Engineer: The target is a HEAT repeat-containing protein from Bryocella elongata: MIAARRSGVRQRETIPCASAAGRLAKGPAAGLGAANAIARESLADGAKLNELVEALADARGLVRHRAANALKKMQREDPVVLEPFTKQILDAAAKEQDLRARWNLVEVLGHLPLKGRNRALALELLFEAMRDESAILRANAMQSLADQAILDPKLLPRMLPIVRAALEDPGAAMRARARRLLRSLQRLPSQR

The starting design is a 64-residue minibinder: MTDEELEERLSKLSKKERFAVSNMTGSIKPSLEQLKAALVVFVKEKKTDPDFDVYDYAPYDDLD

Structure prediction before any mutation:
């Protein structure tokens, strides 16, 4: 006896079109597709936010990049919204190799509450990104380290030499960012 | 779009917008064909997306 159809046993599927990952996969490869719409929806719906964070582990770099962009925008609107996902976001950033996903994820790290092991790992990731060939990734990593130093001034002795060295970076964007950050960081009390 | 048309269109963009188009390709050194595809999307998104933000493709304020 041969069954005409397989049973409905769960198997690993391609991501459904209605899921966050499925929606993020649509459209031309250059652009953000549905990322803006999903960011707005996920601010109002925790289940959609969970799906969006899970999309940071999608096999497709385009999906991960668009998910990271959406999460960055959510954090801009609600600074604490991503805090429950700090470990998951950090783990995603640690293994991410897609350039556009990386620059969004390193920006998110700058505004997360980093303590203990999460802080140590995040700092390692950010210092490594400071050596990347991408000027965007270097600039975002430097900014995120500075954002963390504003939250934790004990980072300032480590950051000031790095920002000063960036004044001589071959990238003009890095040099401009270093000048702005140096002015901001020098006004913090622990620098004295 | 021809290579010459690409160059003409890019010359009409601001420096930040040209940088954003380049970054939309996902490549550090994009080919001319990658830039053509990205420019088409850039123009469409700029015209049609009320949430369009050049910062999404040029993610810091101090672009030169």
């Amino acid at each position: 006896m041969i069954a005409a159809r397989r049973s409905g046993v769960r198997q690993r599927e391609t991501i459904p079109c209605a899921s966050a990952a499925g929606r993020l996969a649509k459209g031309p490869a250059a652009g953000l597709g549905a990322a803006n719409a999903i960011a707005r929806e996920s601010l109002a719906d925790g289940a959609k936010l969970n799906e969006l964070v899970e999309a940071l582990a999608d096999a497709r770099g385009l999906v991960r990049h668009r998910a990271a962009n959406a999460l960055k925008k959510m954090q801009r609107e609600d600074p604490v919204v991503l805090e429950p996902f700090t470990k998951q976001i950090l783990d995603a950033a640690a293994k991410e190799q897609d350039l556009r996903a990386r620059w969004n994820l390193v920006e998110v790290l700058g505004h997360l509450p980093l303590k203990g092991r999460n802080r140590a790992l995040a700092l390692e990731l950010l210092f490594e990104a400071m050596r990347d060939e991408s000027a965007i990734l270097r600039a975002n990593a430097m900014q995120s380290l500075a954002d963390q130093a504003i939250l934790d001034p004990k980072l300032l002795p480590r950051m000031l030499p790095i920002v000063r060295a960036a004044l001589e970076d071959p990238g003009a964007a890095m040099r401009a960012r270093a000048r702005r950050l140096l002015r901001s960081l020098q006004r913090l009390p622990s620098q004295r | 779009m021809t290579d010459e048309e690409l160059e003409e269109r890019l010359s009409k963009l601001s420096k930040k917008e040209r940088f954003a188009v380049s970054n939309m390709t996902g490549s550090i050194k994009p080919s001319l064909e990658q830039l053509k595809a990205a420019l088409v999307v850039f123009v469409k998104e700029k015209k049609t997306d009320p949430d369009f933000d050049v910062y999404d493709y040029a993610p810091y304020d101090d672009l030169d």

How does it sit on the target?

Analyst: The structures, and every verdict on binding, are computed rather than measured. In the binder's helix 2, F19 touches target I136, N23 lies against target W103 and I136, and the M24 backbone hydrogen-bonds to target R100. Binder I28, in the following loop, meets target E133. In helix 3, V41 rests on target P28 and A30, while E45 hydrogen-bonds to the backbone of target L32.

The binder then continues as an acidic loop. Its D49 and D51 meet target N36, and its D51, D56 and D62 form salt bridges with target R40, K72 and K73, and R180, respectively. Binder Y57 lies along target G31 and L32, and binder P59 and Y60 gather around target I136.

Engineer: Binder N23, in helix 2, touches target W103 and I136. How's binding affected by N23->L?

Analyst: Negatively, in the prediction. Leucine keeps target W103 but loses I136, and binder Y57 loses its hydrogen bond to the target L32 backbone. Asparagine's compact, polar shape may suit this spot better.

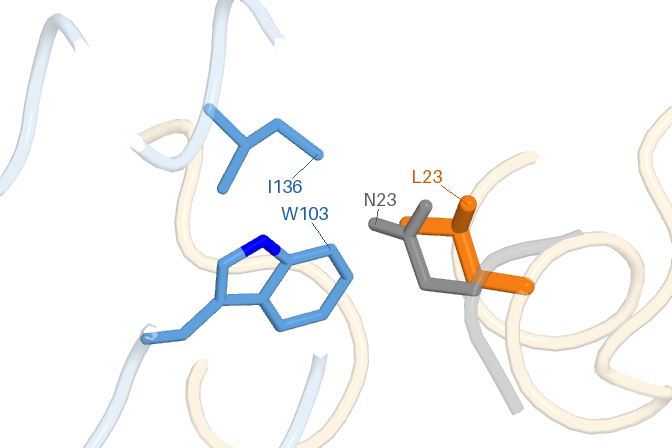
N23->L beside target W103 and I136, with the old side chain gray, the new one orange and target residues blue. Each close-up shows one of several predicted models, with close polar atoms joined by dashes; the text counts only contacts that most of the models share.

Engineer: Binder K16, also in helix 2, has no lasting contact with the target. Is K16->R an upgrade?

Analyst: Yes, a predicted upgrade, and this becomes the best design so far. Arginine makes no lasting contact either. Elsewhere, binder D62 gains target A172 and A173, while binder Y60 loses target A139. Any benefit seems indirect, and the contacts don't settle its cause.

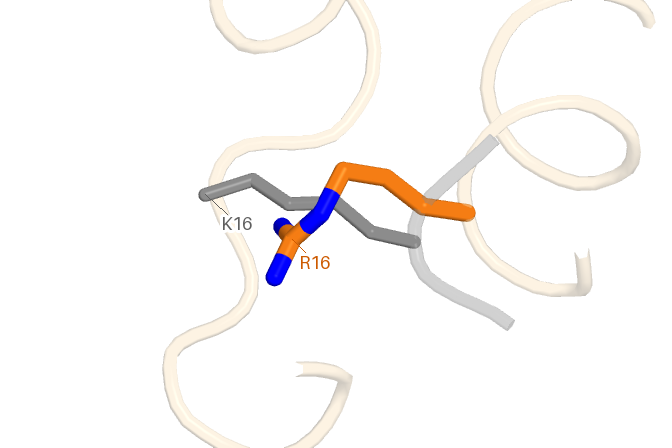
K16->R, with no target residue near enough to draw.

Engineer: Building on that, binder loop residue F52 only grazes target N36. Is the F52->H variant worth synthesizing if my goal is tighter binding?

Analyst: Yes, likely worth it: predicted binding improves, so H52 joins R16 in the best design so far. Histidine also just brushes target N36. Compared with the previous design, binder N23 gains contact with target I136, and binder I28 with target E133 and S134, so the binder may settle a little differently.

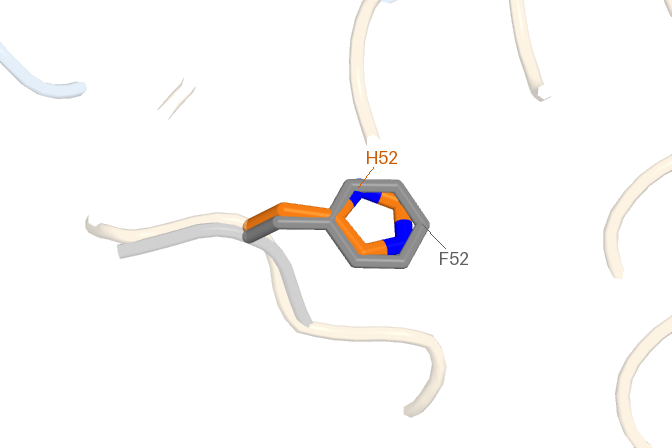
F52->H, with no target residue within drawing range.

Engineer: Binder I28 sits in a loop against target E133 and S134. Does I28->V leave binding unchanged?

Analyst: No, computed binding goes down. Valine touches the same residues, but target R177 loses its hydrogen bond to the binder's P59 backbone and its salt bridge to binder D61. Shortening this side chain perhaps shifts the binder enough to disturb its tail.

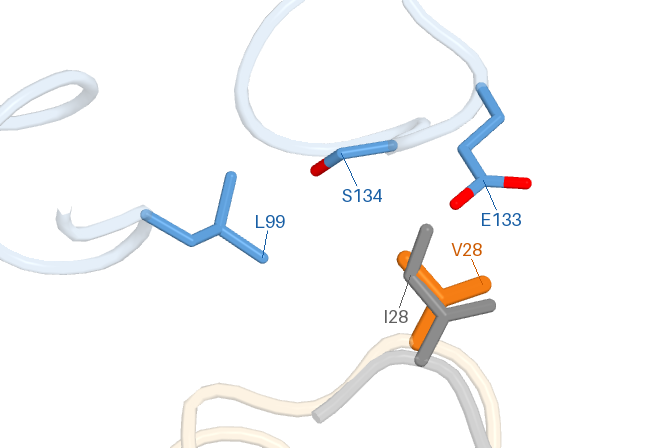
I28->V near target L99, E133 and S134.

Engineer: Back in helix 2, binder N23 still meets target W103 and I136. Does N23->Q improve binding, or is it a liability?

Analyst: It's a serious liability in the model. Glutamine keeps target I136 but loses W103, and binder E45, D56 and D61 lose polar links to target G33, N69 and R177, respectively. Since leucine also does worse, the site seems to need asparagine's length as well as its amide.

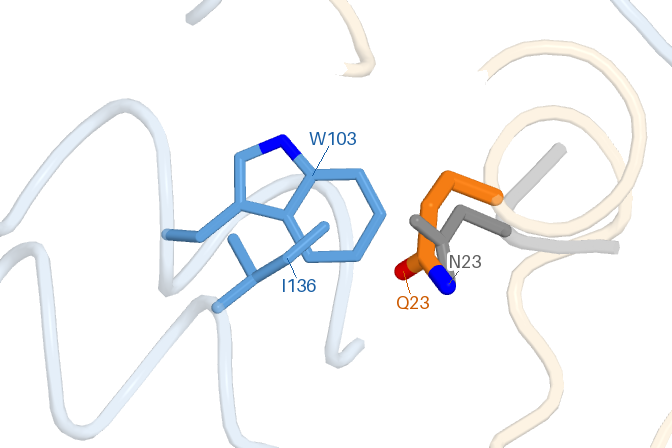
N23->Q with target W103 and I136.

Engineer: Binder M24, next along that helix, hydrogen-bonds through its backbone to target R100. How's binding affected by M24->E?

Analyst: Negatively, and the predicted drop is large. Glutamate forms a salt bridge with target R100, touches target G31 and hydrogen-bonds to that glycine's backbone. However, the original backbone bond disappears, as do contacts from binder N23, I28 and Y57 to target I136, S134 and H65. The new pairing may come at the cost of the wider fit.

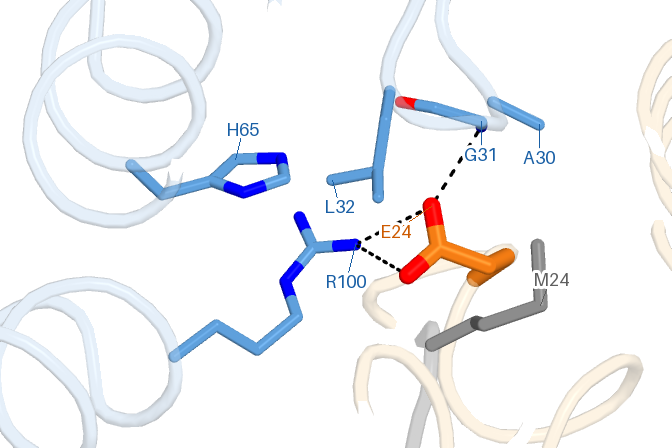
M24->E among target A30, G31, L32, H65 and R100.

Engineer: Binder loop residue D56 touches target L32, hydrogen-bonds to N69 and forms salt bridges with K72 and K73. Is D56->V an upgrade?

Analyst: No, a steep predicted downgrade, and the binder can't be placed reliably on the target. Valine offers neither charge nor side-chain hydrogen bonds, which probably leaves those lysines and the asparagine without a partner.

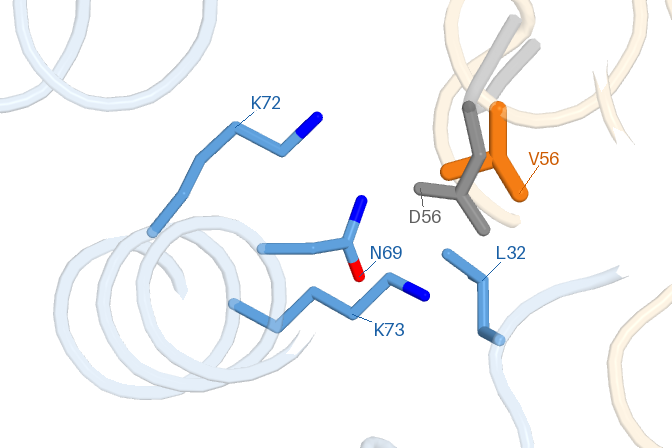
D56->V with target L32, N69, K72 and K73.

Engineer: Further along the loop, binder Y60 rests on target I136 and A173. Is Y60->F worth synthesizing for tighter binding?

Analyst: Yes, likely worth it, as binding is expected to improve. The best design so far now carries K16->R/F52->H/Y60->F. Phenylalanine keeps the same contacts, so they don't explain the gain. Plausibly this nonpolar patch prefers a ring without a hydroxyl, which is costly to remove from water.

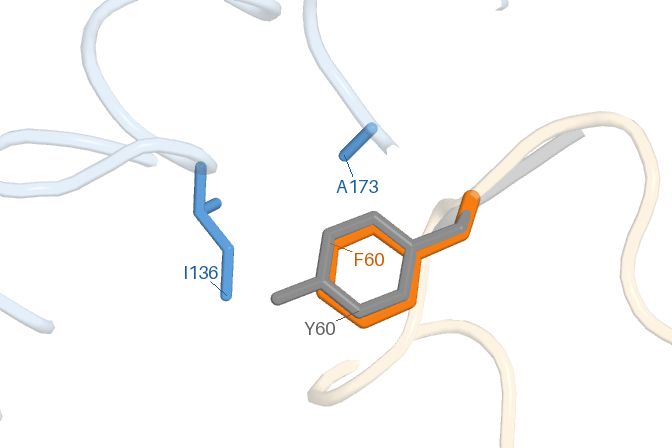
Y60->F against target I136 and A173.

Engineer: Binder D53, in the same loop, has no consistent target contact. Does D53->W leave binding unchanged?

Analyst: No, modelled binding goes down sharply. Tryptophan finds no stable partner either. Binder F19 gains target A173, and binder M24 and Y57 gain target A30, but binder E45 loses its bond to target G33, and binder D49 and D51 lose some hold on target N36. Aspartate may help shape this loop.

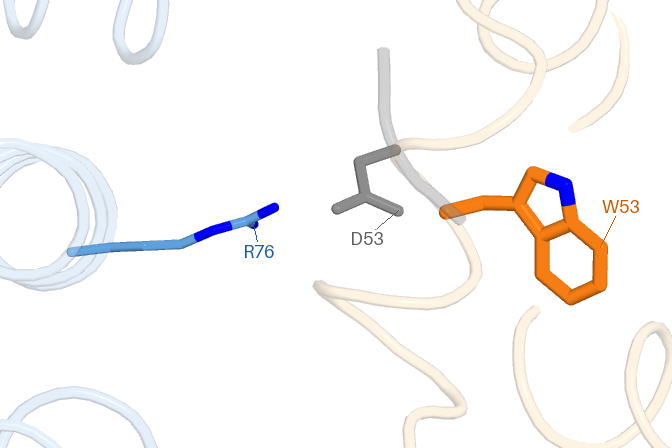
D53->W near target R76.

Engineer: Returning to binder D56, with its target partners L32, N69, K72 and K73: does D56->L improve binding, or is it a liability?

Analyst: It's predicted to be a major liability, again with no trustworthy bound arrangement. Leucine is closer to aspartate in shape than valine is, so the shared problem is probably the missing carboxylate.

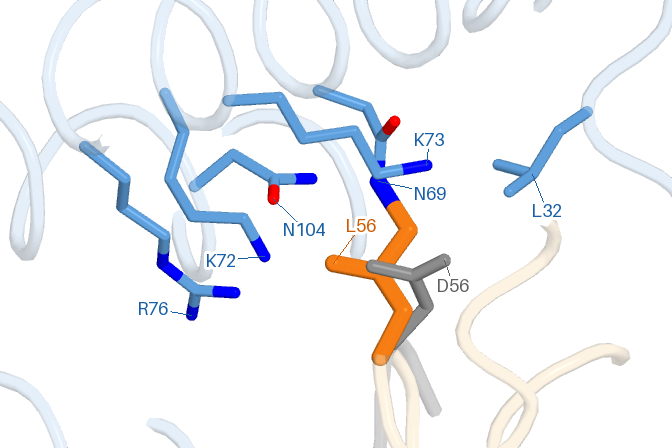
D56->L amid target L32, N69, K72, K73, R76 and N104.

Engineer: Binder loop residue D61 lies against target A176 and R177 and pairs with the charges of R177 and R180. How's binding affected by D61->T?

Analyst: Very negatively, by the prediction. Threonine holds no steady contact. Binder F19, F60 and L63 pick up nonpolar contacts, but binder E45 and D49 lose hydrogen bonds to target G33 and N36. A neutral side chain presumably can't replace the attraction to those arginines.

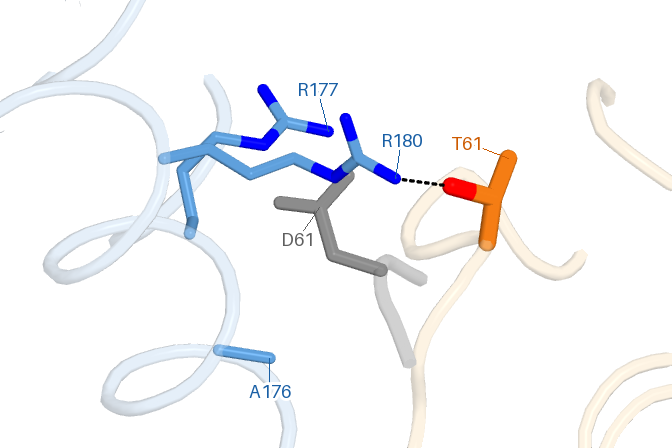
D61->T beside target A176, R177 and R180.

Engineer: Take binder D53 again, the loop aspartate without a regular target partner. Is D53->Q an upgrade?

Analyst: No, a large computed downgrade. Glutamine touches target L32 and N36 and hydrogen-bonds to target K73 and the backbones of G33 and N36. The binder's tail gains links to target R175 and R179 too. Yet binder E45 loses target G31 and G33, and binder D49 no longer nestles against target N36. As with tryptophan, replacing this aspartate seems to unsettle its neighbours, and added contacts don't compensate.

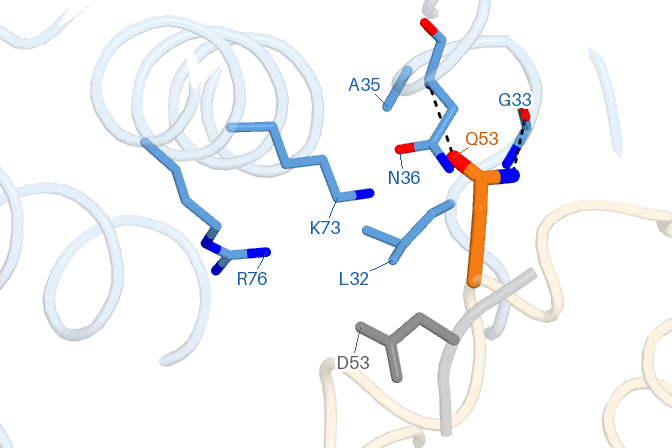
D53->Q with target L32, G33, A35, N36, K73 and R76.

Engineer: In helix 2, binder M24 has that backbone bond to target R100. Is M24->V worth synthesizing for tighter binding?

Analyst: No, it's predicted to bind much worse. Valine touches target A30, but the R100 bond is gone, as it is with glutamate. Binder D56 gains a salt bridge to target R76, while hydrogen bonds to target G33, N36 and N69 are lost. Methionine's flexible, nonpolar chain may let the helix sit where its backbone can reach R100.

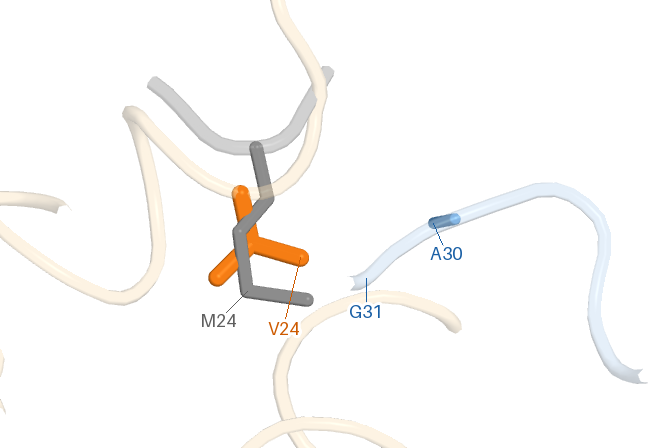
M24->V next to target A30 and G31.

Engineer: Binder loop residue P59 touches target I136, and its backbone hydrogen-bonds to target R177. Does P59->D leave binding unchanged?

Analyst: No, predicted binding falls a long way. Aspartate trades those contacts for a salt bridge with target R180, and binder E45 and D49 let go of target G33 and N36. Proline's rigid ring likely sets the loop's path while covering a nonpolar surface, which an extra charge wouldn't do.

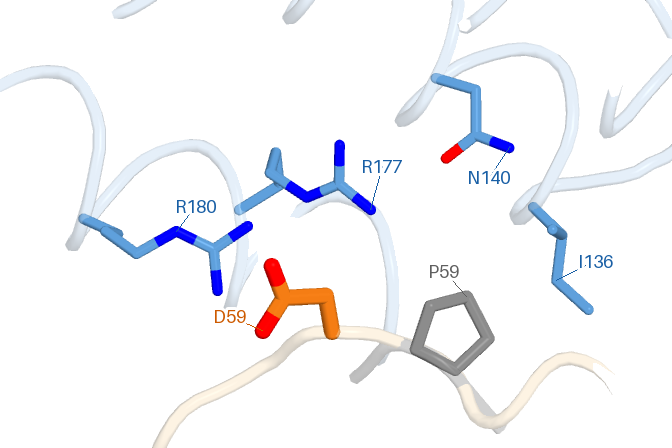
P59->D among target I136, N140, R177 and R180.

Engineer: Binder E45, in helix 3, touches target G31 and hydrogen-bonds to the backbones of L32 and G33. Does E45->H improve binding, or is it a liability?

Analyst: It's a heavy liability in the model. Histidine has no settled contact, and binder D49 and D51 lose hydrogen bonds to target N36, although binder F19 and D64 gain target I136 and R175. A carboxylate can accept bonds from neighbouring backbone NH groups at once, which histidine probably can't match here.

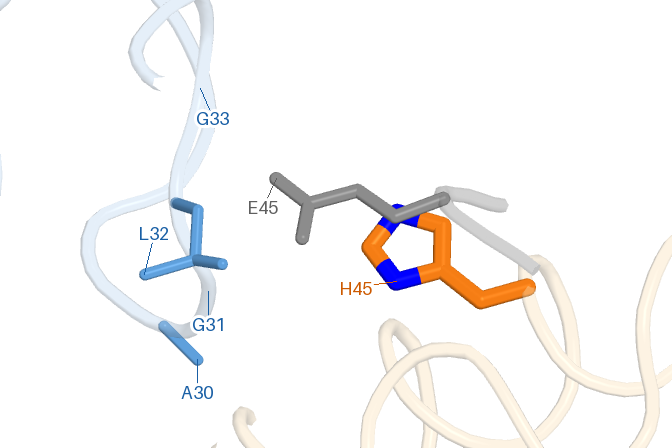
E45->H alongside target A30, G31, L32 and G33.

Engineer: Binder V41, also in helix 3, rests on target P28 and A30. How's binding affected by V41->I?

Analyst: It isn't, really, as far as the prediction goes, so valine stays. Isoleucine covers the same residues, though binder Y57 loses a hydrogen bond to the target G31 backbone. The extra carbon seems to fit without adding anything.

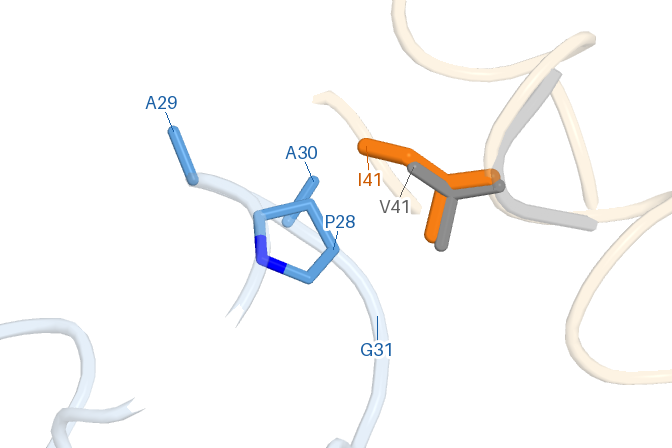
V41->I by target P28, A29, A30 and G31.

Engineer: Which design comes out best overall?

Analyst: The one carrying K16->R/F52->H/Y60->F, which has a confidently modelled interface and is predicted to bind far better than the start: MTDEELEERLSKLSKRERFAVSNMTGSIKPSLEQLKAALVVFVKEKKTDPDHDVYDYAPFDDLD

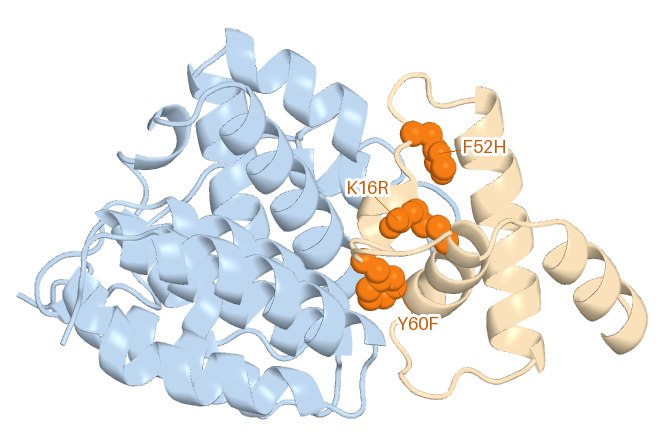
The final complex, with the target pale blue, the binder pale orange and the side chains that differ from the start as orange spheres.

Engineer: So what does this target want from a binder?

Analyst: The predictions favor precisely placed acids: binder D56 at target N69, K72 and K73, binder D61 at target R177 and R180, and binder E45 at the target's L32 and G33 backbone. Binder D49 and D51 at target N36, Y57 at target L32, H65 and W103, and D62 at target R179 also line the interface, though no swap tests them.

Around target I136, they favor a short amide at binder position 23, proline at 59, and phenylalanine over tyrosine at 60. Elsewhere on the binder, they prefer methionine at 24 and isoleucine over valine at 28, while 41 takes either valine or isoleucine. Binder R16, H52 and D53 are preferred despite little or no target contact, for reasons that remain uncertain.

They argue against removing the anchoring acids, above all putting a hydrophobic residue at 56, and against assuming that a residue without contacts is free to change. They also disfavor gaining a salt bridge or hydrogen bond at the expense of the existing network, especially around target G33 and N36.